# An antibody Fv against an ArsR family regulator

The target is an ArsR family transcriptional regulator from Actinomycetota, possibly one domain of it: MTTAIAALTDDHCRALAKVAERPRRHDRLVVDLSDDLPGAGATDRGAEALVWLDAHGLASGPSSALGVWQLTSRGRAMLGQVQSRVGGQ

The starting binder is an antibody Fv: VH: EVQLVESGPGLVQPSQSLSITCTVSGFSPKYTIVHWVRQSPGKGLEWLGVIFWNGSTEYNAAFISRLSITKDNSKSQVFFKMNSLQPNDTAVYYCDRKDMNSYYFDYWGQGTLVTVSA VL: DVLMTQSPLSLPVSLGDQASISCRSSQTDGGGDGNELVEWYLQKPGQSPKLLIYKVSNRAYGVPDRFSGSGSGTDFTLKISRVEAEDLGVYYCFQVNFDGYTFGGGTKLEIK

The site comprises a helical stretch from H26 to D35, another from T43 to D54, and loop residues including R25, P62 and W69. Binder residues carry the prefix H: or L: for heavy or light chain and are numbered sequentially along each; target residues have no prefix. All structures and binding outcomes here come from computational prediction, not measurement. Each round mutates the working design, the best so far, and is compared with it.

## Contacts around R25, D27 and R28

Round 1 combines L:L37→I + L:Y101→F. The leucine, in CDR-L1, lies against D27 and R28, while the CDR-L3 tyrosine hydrogen-bonds to D27. The pair is predicted to be severely damaging, and the complex cannot be modelled reliably. Phenylalanine lacks the bonding hydroxyl and isoleucine branches closer to the backbone; either could be responsible.

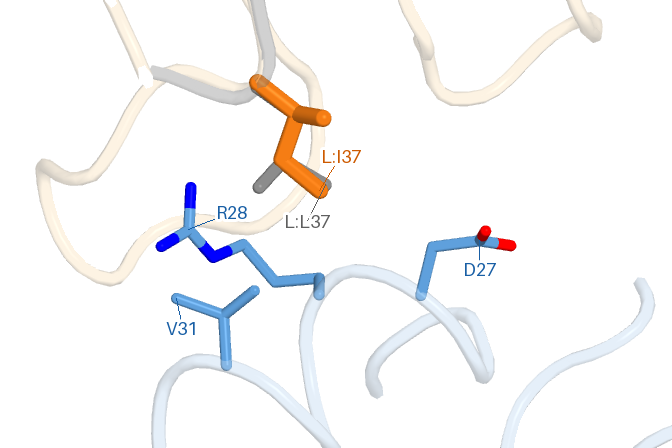
L:L37→I laid onto the earlier pose near D27, R28 and V31, with the old side chain gray, the new one orange and target residues blue. Here and below, any dashes link polar atoms that lie close in one sampled model; only those that persist from model to model count as bonds in the text.

Round 2 alters the same leucine beside D27 and R28 alone, with L:L37→N. The predicted damage is severe, and the binder has no dependable placement. Asparagine is similar in shape but polar, so leucine's nonpolar surface probably matters.

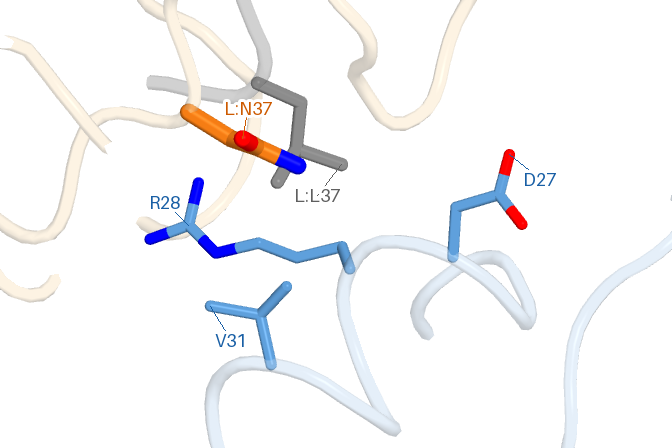
L:L37→N with D27, R28 and V31.

In round 3, L:G100→R replaces a CDR-L3 glycine that just grazes R25. This is predicted to be highly damaging, leaving the binding mode uncertain. Arginine may crowd or repel R25, or the loop may need glycine's flexibility.

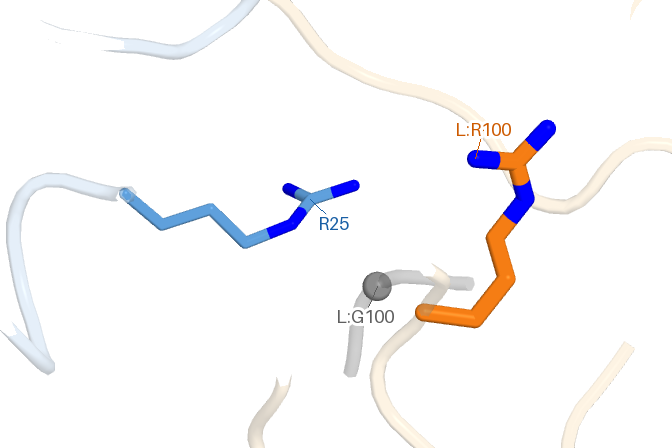
L:G100→R with R25.

Round 4 makes L:D29→E + L:V38→L in CDR-L1. The aspartate forms a salt bridge with R28, and the valine has no consistent target contact. The prediction is damaging, without a trustworthy pose. A longer acid might misalign the bridge, or the larger leucine might disturb the loop.

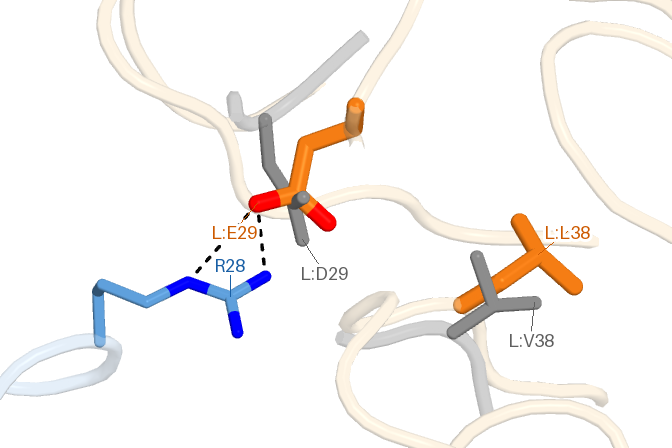
L:D29→E + L:V38→L with R28.

Round 5 shortens the leucine that meets D27 and R28, through L:L37→A. Predicted binding suffers severe damage, and no clear arrangement emerges. Alanine is nonpolar but small, so, taken with the asparagine result, the position seems to need both bulk and hydrophobicity.

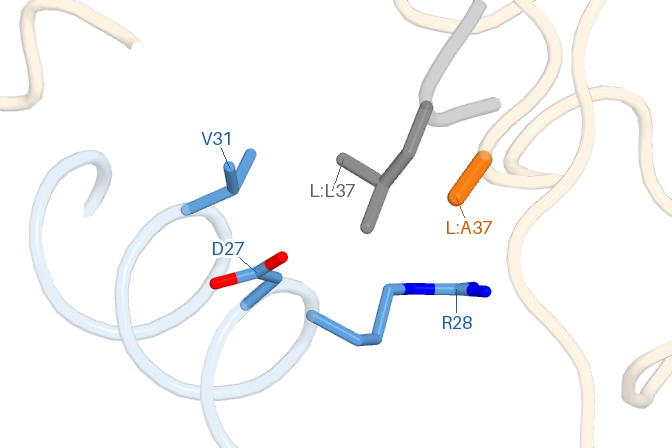
L:L37→A with D27, R28 and V31.

Round 6 tests H:Y103→K + L:Y101→R, replacing a CDR-H3 ring that rests on V30 and T43 and the hydroxyl that bonds to D27. Together they are predicted to be very damaging, and the pose is unresolved. Despite the nearby acid, flexible cations may substitute poorly for one or both rings.

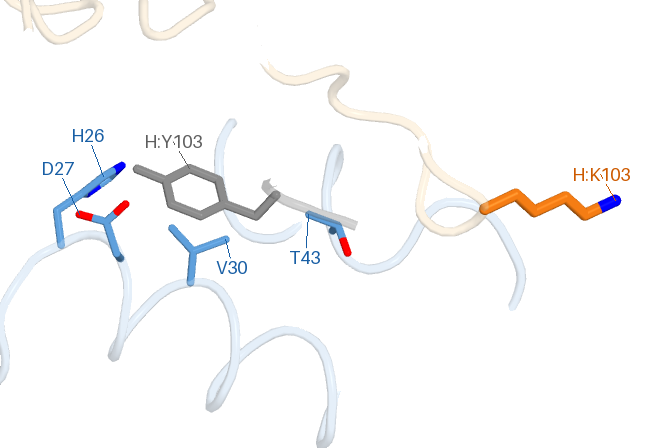
H:Y103→K laid onto the earlier pose near H26, D27, V30 and T43.

## The flanking helices and the P62 loop

Round 7 introduces H:Y31→F + H:M100→K. The CDR-H1 tyrosine sits against E48 and V51; the CDR-H3 methionine brushes T43, D44 and A47. This combination is predicted to be damaging. Phenylalanine keeps both contacts, whereas lysine only skims A47 and forms no salt bridge. An unpaired charge is a plausible cost, though the missing hydroxyl could also contribute.

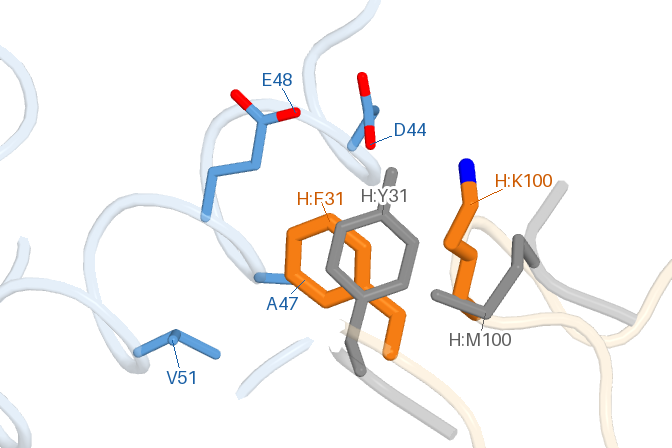
H:M100→K + H:Y31→F with D44, A47, E48 and V51, the old binder laid onto the new pose.

Round 8 pairs L:N35→D + L:V96→Y. The CDR-L1 asparagine makes a backbone hydrogen bond with R28, and the CDR-L3 valine touches D27. Severe damage is predicted, with no reliable model of the complex. Tyrosine may be too large, or the new acid may be repelled by the target's acids.

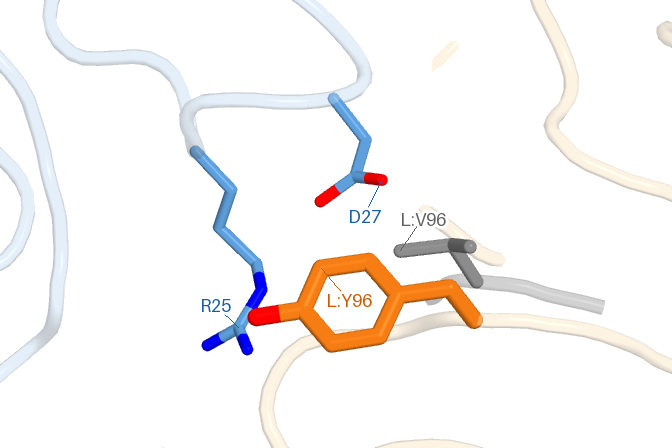
L:V96→Y laid onto the earlier pose near R25 and D27.

In round 9, H:F52→T removes a CDR-H2 ring that lies against P62. The mutation is predicted to be highly damaging, and the binder's position becomes uncertain. Aromatic faces stack well on proline, an interaction that a small polar side chain probably cannot replace.

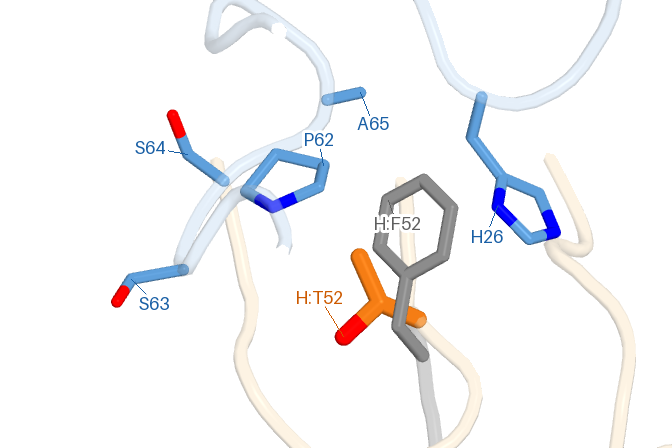
H:F52→T with H26, P62, S63, S64 and A65.

Round 10 adds a methyl group to a CDR-H2 serine touching S63, by H:S56→T. It is predicted to be tolerated, with essentially no change, and is not retained. Threonine reaches both P62 and S63; elsewhere H:N101 meets D44 and H:Y103 loses V30. This edge seems to have spare room but little to offer.

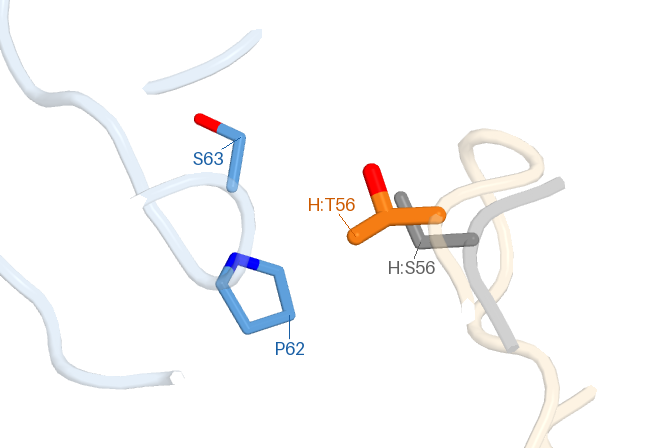
H:S56→T with P62 and S63.

Round 11 changes the valine against D27 on its own, with L:V96→I. The predicted effect is severely damaging, and no pose can be trusted. That one extra carbon does so much suggests a tight space, which would also fit the earlier tyrosine result.

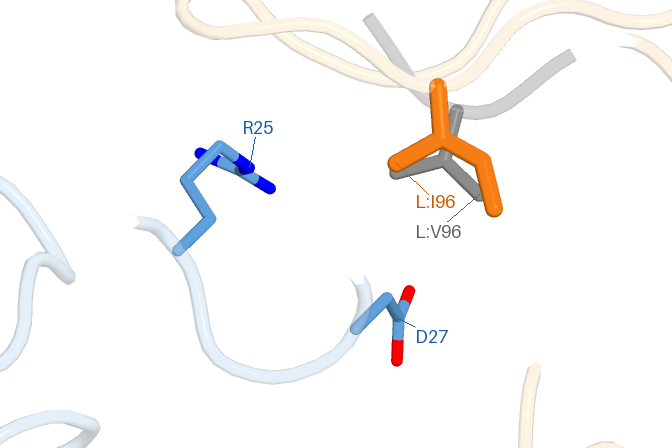
L:V96→I with R25 and D27.

Round 12 applies H:I33→R + H:F52→M, at a CDR-H1 isoleucine in marginal contact with H26 and at the ring on P62. The two are predicted to be very damaging, again without a settled complex. Methionine, like threonine, has no aromatic face, but crowding by arginine could equally explain the result.

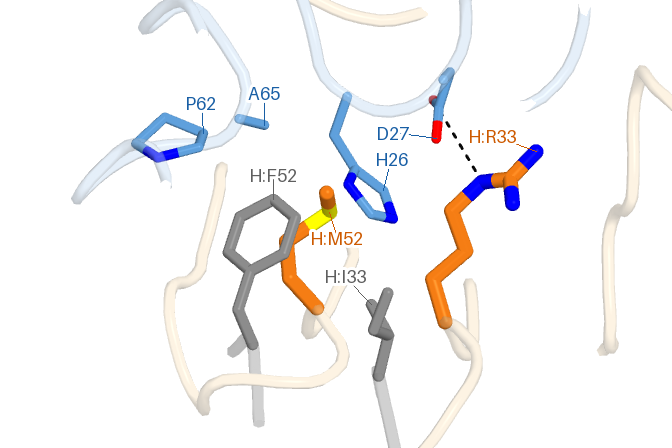
H:F52→M + H:I33→R with H26, D27, P62 and A65.

## The D44–V51 face and the H26–D35 stretch

Round 13 returns to the tyrosine against E48 and V51 with H:Y31→R. This is predicted to be advantageous, and the variant becomes the working design. Arginine forms a salt bridge with E48, while H:N54 gains a hydrogen bond to the G61 backbone and H:N101 contacts D44. A positive charge likely suits this acidic face better than a neutral ring.

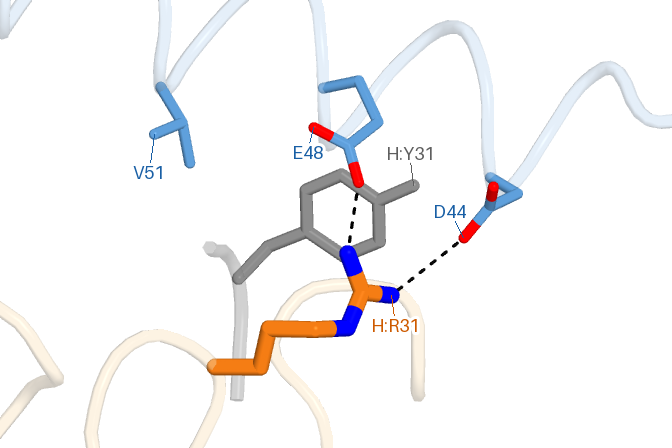
H:Y31→R with D44, E48 and V51.

Round 14 makes H:M100→I + L:K55→L. The methionine now rests on V51, and the CDR-L2 lysine on V31. The prediction is strongly advantageous, and both mutations are carried forward. Isoleucine fits against A47, E48 and V51 and makes a backbone hydrogen bond with H26, whereas leucine only grazes V31. Meanwhile H:N101 loses D44, H:Y103 loses its contact with V31, and H:D99 comes close to the like-charged D44. Better nonpolar packing at H:100 would fit the earlier lysine result, but removing the L:K55 charge may also help, and the effects cannot be separated.

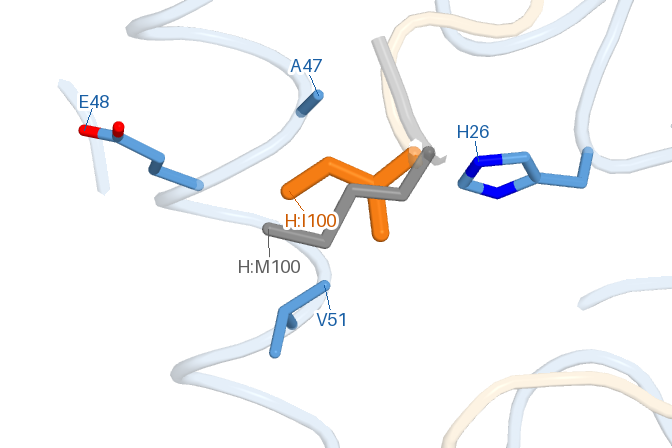
H:M100→I with H26, A47, E48 and V51.

In round 15, H:S102→Y enlarges a CDR-H3 serine that hydrogen-bonds to H26 and touches D27. Predicted to be advantageous, it joins the working design. The ring gives up the H26 bond but spans D27 and V31. H:N101 now bonds to T43, H:Y104 bonds to D44 and H:Y103 regains V31, although L:V96 leaves D27. Broader coverage by the whole loop probably outweighs the losses.

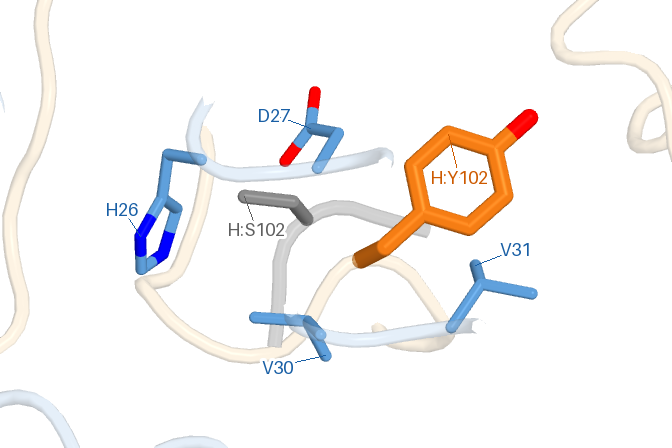
H:S102→Y with H26, D27, V30 and V31.

Round 16 tests L:N35→G, at an asparagine that now hydrogen-bonds to D35 as well as making its backbone bond with R28. The change is predicted to be severely damaging. The binder shifts, and glycine makes a backbone bond with R25 instead. H:E58 trades its R25 salt bridge for S64 and A65, H:Y104 lies against D44, and H:N54 and H:S56 lose their bonds to the G61 and P62 backbone. The asparagine may hold the pose by donating a hydrogen bond to D35, which neither glycine nor aspartate side chains can do.

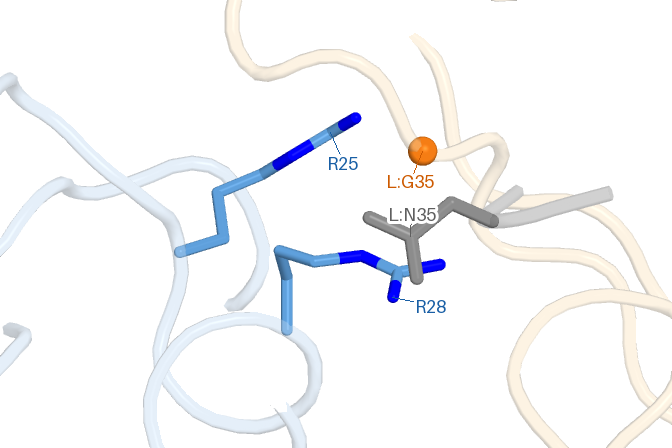
L:N35→G with R25 and R28, the old binder laid onto the new pose.

## The complete interface

The best design is that of round 15, carrying H:Y31→R + H:M100→I + H:S102→Y + L:K55→L. It is predicted to bind far better than the start, with a confidently modelled interface.

Its sequence is: VH: EVQLVESGPGLVQPSQSLSITCTVSGFSPKRTIVHWVRQSPGKGLEWLGVIFWNGSTEYNAAFISRLSITKDNSKSQVFFKMNSLQPNDTAVYYCDRKDINYYYFDYWGQGTLVTVSA VL: DVLMTQSPLSLPVSLGDQASISCRSSQTDGGGDGNELVEWYLQKPGQSPKLLIYLVSNRAYGVPDRFSGSGSGTDFTLKISRVEAEDLGVYYCFQVNFDGYTFGGGTKLEIK

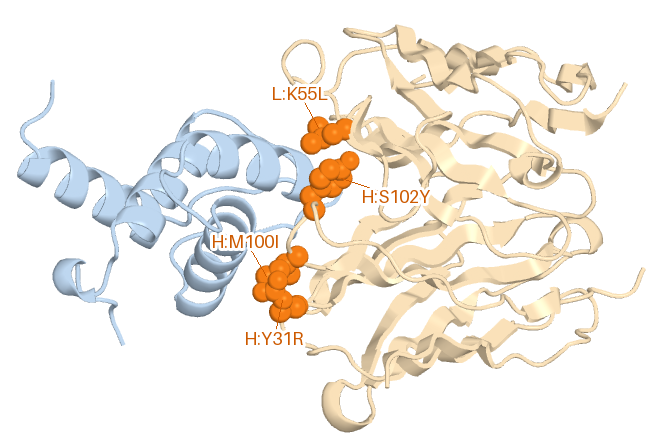
The final complex, with the target pale blue, the binder pale orange and side chains that differ from the start as orange spheres.

## What the target asks of a binder

On the D44–V51 face, the predictions favor arginine at H:31, which finally bridges both D44 and E48. They also favor isoleucine at H:100, against A47 and V51, though only as tested alongside leucine at L:55. Near D27 and V31, tyrosine is preferred to serine at H:102, with H:Y103 beside it.

At the P62 loop, the predictions favor keeping the H:F52 ring, while H:56 accepts serine or threonine. H:W53 and H:N54, which bond to D54, and H:E58, which pairs with R25, also carry the modelled interface but were never varied.

The light chain appears to need a close fit: leucine at L:37, asparagine at L:35, valine at L:96 and glycine at L:100. Evidence for keeping L:D29 and L:Y101 comes only from paired mutations. The predictions argue against shrinking L:37 or making it polar, enlarging L:96 or L:100, and adding positive charge simply because the target is acidic. The one added cation that improves predicted binding has a carboxylate within direct reach.